# Editing a nanobody against a cupredoxin domain-containing protein

The target is a cupredoxin domain-containing protein from *Pseudolabrys taiwanensis*.

Target sequence: MPLRFYRRVESGVRVMRLRQAILPTIALLGTMLFPAVAPAQQALGIVVQSRQFAPTQLRATADAPFTLKVTNLDANPIEFASAGLRVDRIVSPNTSVTIDVAALPRGRYTFVDVMHGSPQGVLILD

Starting nanobody, numbered sequentially along the chain: QVQLVESGGALVQPGGSLRLSCAASGFTYRIPAMRWYRQAPGKEREWVAGMAGRTGITSYEDSVKGRFTISRDDARNTVYLQMNSLKPEDTAVYYCNVYALTNYWGQGTQVTVSS

A model of the two together, with the target as the first chain:
Amino acid sequence: MPLRFYRRVESGVRVMRLRQAILPTIALLGTMLFPAVAPAQQALGIVVQSRQFAPTQLRATADAPFTLKVTNLDANPIEFASAGLRVDRIVSPNTSVTIDVAALPRGRYTFVDVMHGSPQGVLILD
Amino acid sequence: QVQLVESGGALVQPGGSLRLSCAASGFTYRIPAMRWYRQAPGKEREWVAGMAGRTGITSYEDSVKGRFTISRDDARNTVYLQMNSLKPEDTAVYYCNVYALTNYWGQGTQVTVSS
Repeated sequence: MPLRFYRRVESGVRVMRLRQAILPTIALLGTMLFPAVAPAQQALGIVVQSRQFAPTQLRATADAPFTLKVTNLDANPIEFASAGLRVDRIVSPNTSVTIDVAALPRGRYTFVDVMHGSPQGVLILD
Repeated sequence: QVQLVESGGALVQPGGSLRLSCAASGFTYRIPAMRWYRQAPGKEREWVAGMAGRTGITSYEDSVKGRFTISRDDARNTVYLQMNSLKPEDTAVYYCNVYALTNYWGQGTQVTVSS
């Protein structure tokens, strides 16, 4: 189609006028009444039972920090580890640990119970 | 080139003892986690014992608890499995496994418990 559609009318147009008298009031109130609230940090959970992870695959937003709660329902201690997530924690029987994970690029990050070895799990950051 | 070599497997009578060794080479710093597995003929490989890397905390499969002991000598980069009160059911190929960014496996050593 012709480039004239881009002109969509000298726009400033409609747009311009209506907005100024009304928008400034609302915008001012909006910005004044909404201090920058840090977004809630994403929280994920993993359970270990019968030497298996549940779930075996998790997703979280890349480039943002999150917390990871690892709960061990087994009678033996585990060692939850991931080189990519930079985590290595002992989780005693019938307890939980909460791990703060720094922002990481999009990608796939494996984790394991290195005392028992299998199965592995994956955290997908996208 | 990481390499794991198991040794110490032998034929032994029921009630006997063996000590398996797993010599690790090609690691340039601490060995983080150590595990022993075994595979009996016609069965899936099963986990036997594990040792946490940093803390040295140990864990055992129920059928070997109290009879088997995992240990390590960091100066020699060697992990051991002391096996006491051996039973015919312990007959298997025993594998050591080390996790360091990825899993490394040895080729295994045969343990046979028979009269």

All structures and binding effects here are computed rather than measured, so they may be mistaken.

## The CDR1 and CDR2 loops

The first variant carries P32K in the nanobody's CDR1, and predicted affinity rises sharply. The starting design cannot be placed reliably on the target, whereas this variant can. Lys32 only grazes target Val114, too little to explain the gain. Removing proline's backbone constraint may let the loop take a more suitable shape. This variant becomes the template, the design on which further edits are made.

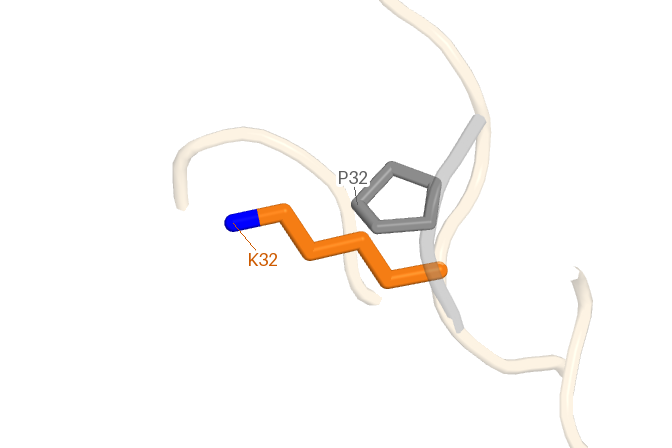
P32K, with the old side chain in gray and the new one in orange; target residues are blue in close-ups, but none is near enough to draw here. Dashes in these pictures mark polar contacts in a single prediction; the text follows the consensus of the predictions, so the two can differ.

Together, A52L and R54K in CDR2 are predicted to strengthen binding. Ala52 scarcely reaches target Glu79 and Met115, while Leu52 rests against both and adds target Ile90 and Val114. A larger hydrophobic side chain plausibly suits this mostly nonpolar patch. Arg54 had a salt bridge to target Asp88, but Lys54 makes no lasting contact.

The nanobody also shifts. Its Arg35 gains a hydrogen bond to the backbone of target Met115, and its Ser59 replaces Ile57 against that methionine while losing a hydrogen bond to target His116. Neither edit is tested alone, and both enter the template.

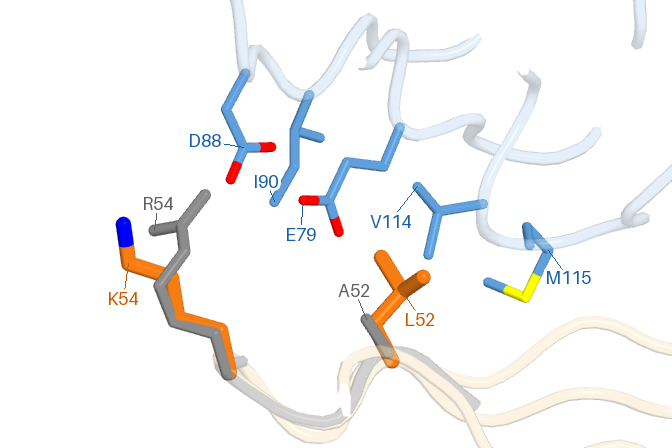
A52L and R54K, with target Glu79, Asp88, Ile90, Val114 and Met115.

## Around the target's Val114 and Ile90

The combination of Y29D, T55S and Y99F is predicted to be neutral, so the template stays. Binder position 29 has no stable contact either way, and Ser55 brushes target Ile90 just as Thr55 does. In CDR3, Phe99 preserves the tyrosine's packing against target Val112 and Val114.

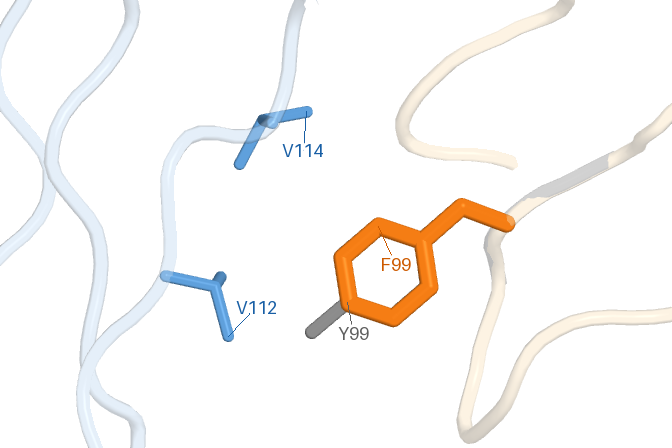
Y99F beside target Val112 and Val114.

With R35Q and Y99V, predicted affinity falls steeply. The template's Arg35 donates hydrogen bonds to the backbone of target Val114 and Met115 and lies against His116, while its Tyr99 covers the two target valines. Glutamine is shorter than arginine and uncharged, and valine offers much less surface than an aromatic ring. Either loss could explain why the variant has no dependable binding orientation, and both edits are dropped.

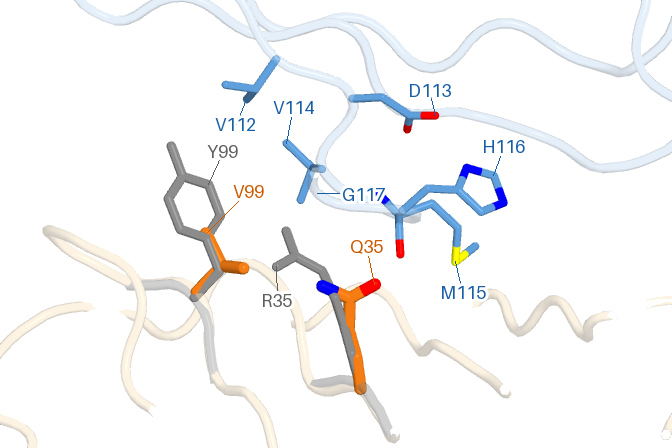
R35Q and Y99V overlaid on the template's pose, with the target stretch from Val112 to Gly117.

Making G50T, L52P and I57A in CDR2 is computed to be strongly unfavorable. In the template, Gly50 sits just within reach of target Met115, Leu52 covers the patch around target Ile90, and Ile57 leans on target Pro77. The variant yields no reliable complex and is discarded. Threonine might crowd the methionine, proline might distort the loop, and alanine might leave a gap, but these effects cannot be separated.

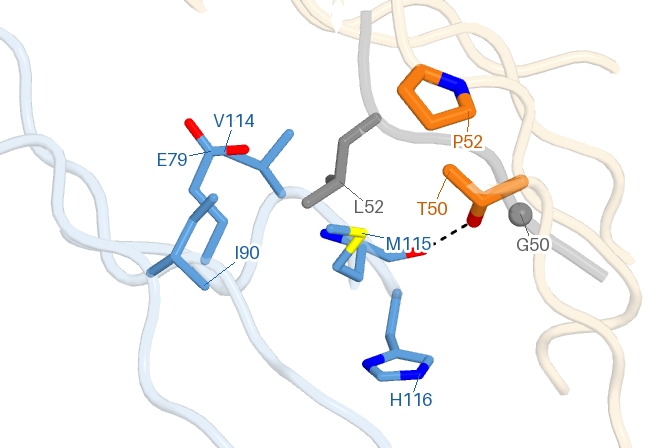
L52P and G50T, with target Glu79, Ile90, Val114, Met115 and His116.

T55S alone leaves predicted affinity essentially unchanged and is not adopted. Both side chains make only glancing contact with target Ile90, so threonine's extra methyl group appears to contribute little.

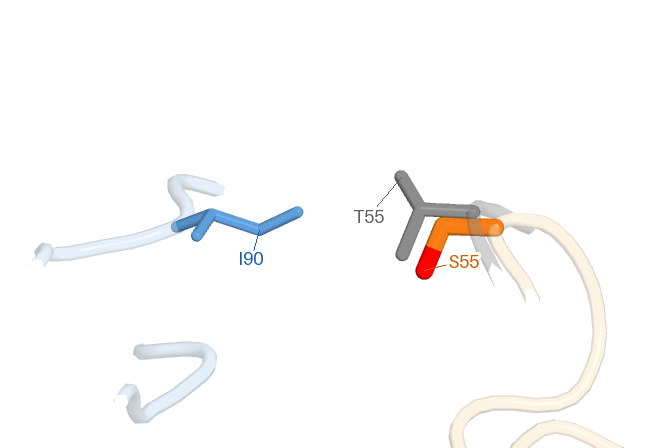
T55S next to target Ile90.

Y99F by itself is also predicted to be neutral. Either ring sits against target Val112 and Val114, which suggests that the hydroxyl is dispensable on this nonpolar surface. The template keeps Tyr99.

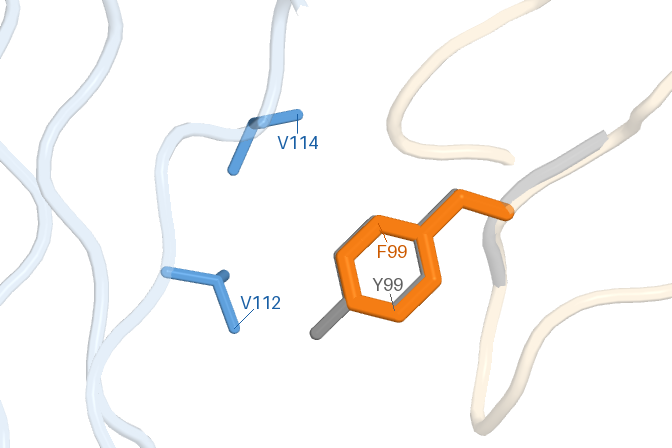
The single edit Y99F, with target Val112 and Val114.

Pairing R35Q with Y99G is predicted to weaken binding greatly. The variant has no trustworthy placement and is set aside. Glycine removes the ring that covers target Val112 and Val114, and glutamine probably cannot reproduce arginine's hydrogen bonds to the target backbone. Both variants lacking a ring at position 99 also carry R35Q, so the ring's own importance remains uncertain.

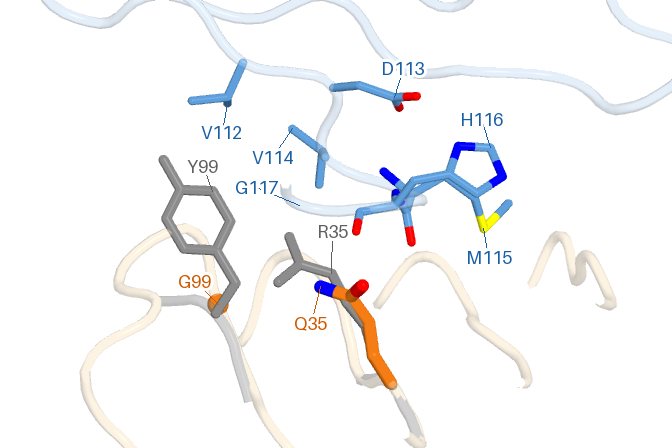
R35Q and Y99G overlaid on the template's pose, alongside target Val112 through Gly117.

For R30G, G53A and Y99F together, predicted affinity is about the same, and the template is unchanged. Binder positions 30 and 53 make no persistent contact before or after, and Phe99 again meets the two target valines. An arginine that does not engage the target, like Arg30, seems easy to spare.

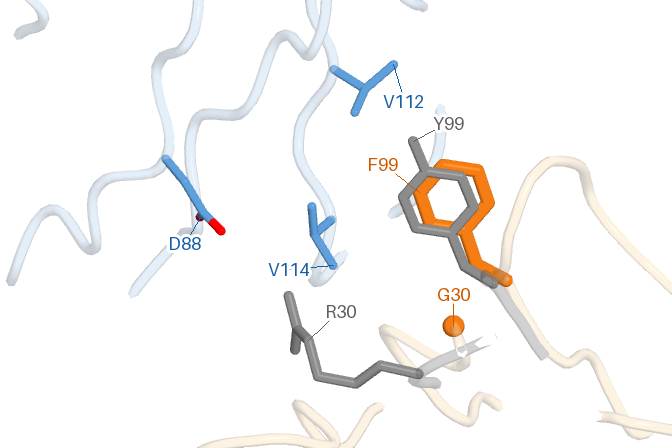
Y99F and R30G, with target Asp88, Val112 and Val114.

## Facing the target's Met115 and His116

G50F is predicted to be highly deleterious and is not kept. Gly50 lies close to target Met115, and with phenylalanine there the nanobody no longer finds a convincing position. The likely cause is crowding: a light contact from glycine does not mean there is room for a ring.

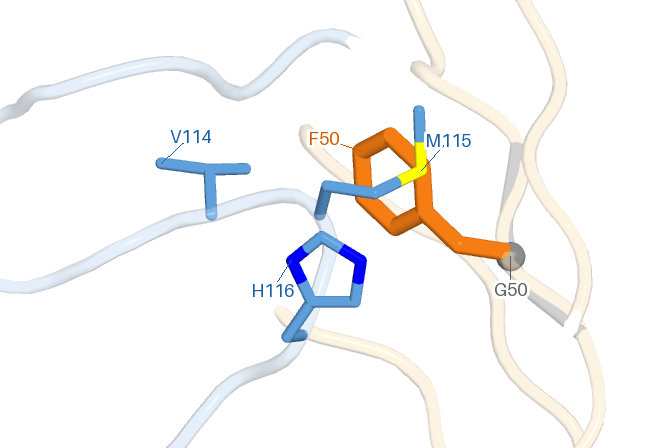
G50F overlaid on the template's pose, near target Val114, Met115 and His116.

S59T in CDR2 lowers predicted affinity. Ser59 hydrogen-bonds to target Asn76 and nestles against Asn76 and Met115. Thr59 keeps that packing and adds target Pro77, but loses the hydrogen bond. Hydrogen bonds from binder Trp47 to the target Met115 backbone and from binder Lys65 to target Asn76 also disappear, although binder Ile57 now reaches Met115. The added methyl group seems to disturb polar contacts worth more than the new packing, so Ser59 stays.

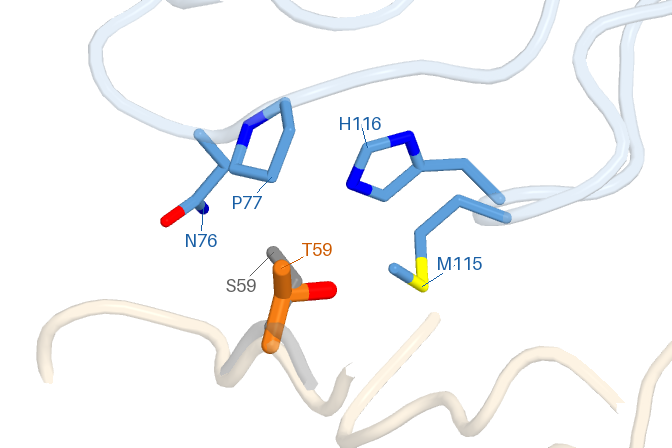
S59T among target Asn76, Pro77, Met115 and His116.

When L52I is combined with I57R, predicted affinity is much lower. Ile52 retains only target Met115, giving up leucine's contacts with Glu79, Ile90 and Val114. Arg57 still lies on target Pro77, and the nanobody moves so that its Arg35 meets target Gly117. Isoleucine branches closer to the backbone and may fit the patch poorly, though the long, charged Arg57 could also drive the shift. Neither edit is retained.

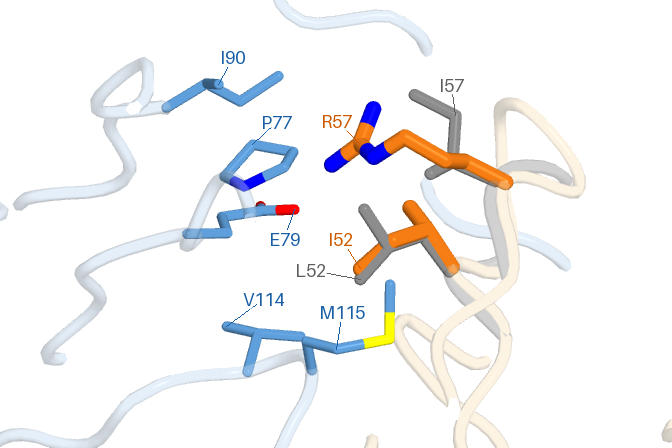
L52I and I57R, with the template overlaid on the new pose, beside target Pro77, Glu79, Ile90, Val114 and Met115.

The single edit R35E is computed to be very unfavorable. No well-defined complex emerges, and the template keeps Arg35. Arginine donates hydrogen bonds to the backbone carbonyls of target Val114 and Met115, whereas negatively charged glutamate cannot and would tend to repel those oxygens. This variant shows that position 35 matters to the prediction in its own right, although a charge reversal is a harsher test than R35Q.

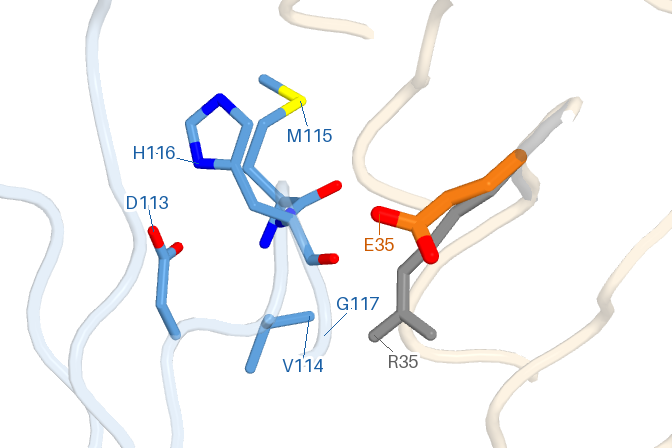
R35E overlaid on the template's pose, with target Asp113 through Gly117.

## From the rim to the center

A variant with T28I, Y29D and T55S is predicted to strengthen binding and becomes the template. Binder positions 28 and 29 form no lasting contacts in either design, and position 55 still only skims target Ile90. Elsewhere, binder Ile57 gains packing against Ile90. Y29D and T55S were neutral alongside Y99F, which hints at a role for T28I, but that edit is never tested alone. Contacts at the edited sites do not explain the gain.

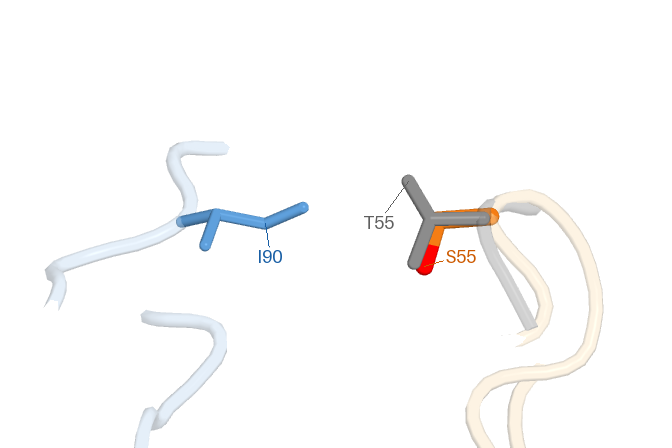
T55S in the three-edit variant, beside target Ile90.

G53V makes no appreciable difference to predicted affinity. Neither glycine nor valine at this position engages the target. A salt bridge appears between binder Lys32 and target Asp88 without evident benefit, perhaps because pairing charges costs them favorable contact with water. Gly53 remains in the template.

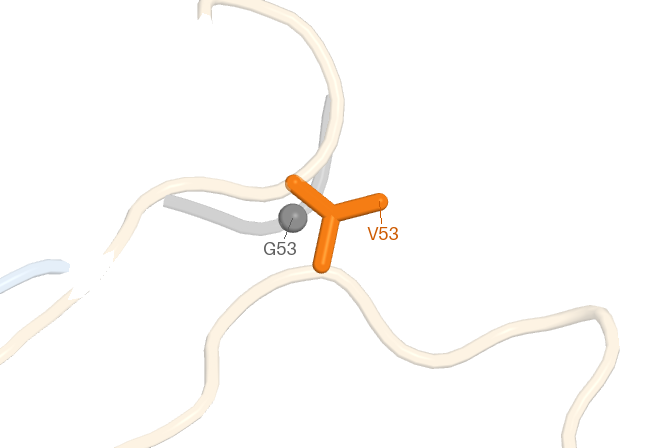
G53V, with no target residue close enough to draw.

G50A in CDR2 and N103D in CDR3 are jointly predicted to be beneficial, and both are kept. Ala50 sits snugly against target Met115, which glycine hardly reached, while position 103 has no stable contact either way. Binder Ile57 also gains contact with Met115, and binder Ser59 adds packing and a hydrogen bond to target His116. In exchange, binder Trp47 loses its packing and hydrogen bond with Met115. A methyl group plausibly fills a space too small for phenylalanine, though a contribution from N103D cannot be excluded.

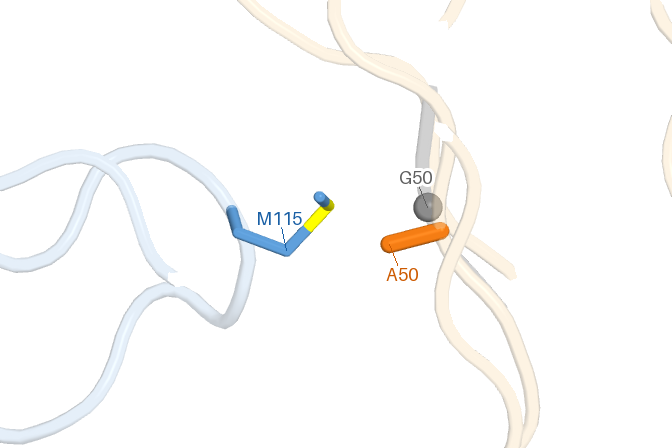
G50A next to target Met115.

## The interface as a whole

The best design combines T28I, Y29D, P32K, G50A, A52L, R54K, T55S and N103D. Its predicted affinity is far higher than that of the starting nanobody, and its interface is modelled with confidence.

Final sequence: QVQLVESGGALVQPGGSLRLSCAASGFIDRIKAMRWYRQAPGKEREWVAAMLGKSGITSYEDSVKGRFTISRDDARNTVYLQMNSLKPEDTAVYYCNVYALTDYWGQGTQVTVSS

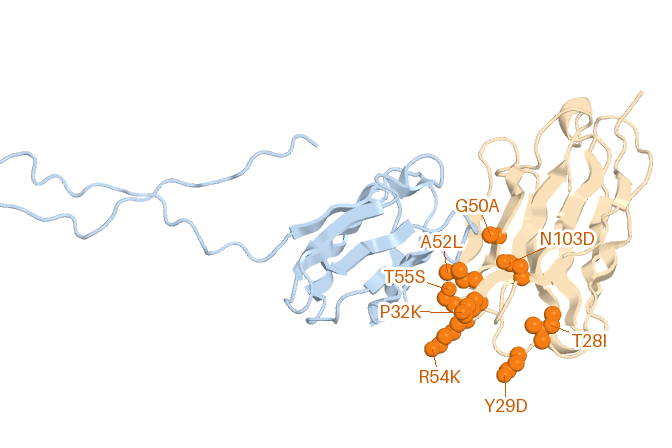
The whole final complex, with the target in pale blue, the nanobody in pale orange and side chains that differ from the start as orange spheres.

The predictions favor a binder that surrounds the target loop of Val114, Met115 and His116 with well-fitted nonpolar side chains. Binder Leu52 spans target Glu79, Ile90, Val114 and Met115, and binder Ile57 covers target Pro77, Ile90 and Met115. The binder's small Ala50 and Ala33 meet target Met115 and Val114, respectively. At binder position 99, tyrosine and phenylalanine serve about equally against Val114.

They also favor hydrogen bonds around that packing. Binder Arg35 supplies a long donor to the backbone of target Val114 and Met115, and the compact binder Ser59 reaches target Asn76 and His116. In the nanobody framework, Tyr37 bonds to the backbone of target His116, the Tyr60 backbone bonds to target Asn76, and Trp47 rests on target Arg51 and His116, though none of these framework positions is varied.

The binder residues to avoid, by these predictions, are proline at 32, glutamate at 35, a bulky ring at 50 and threonine at 59. Replacing Leu52 and Ile57 looks risky too, although they are only replaced together. Peripheral positions such as 29, 30, 53 and 55 tolerate the substitutions tried, while near target Met115 even a methyl group can change the predicted affinity.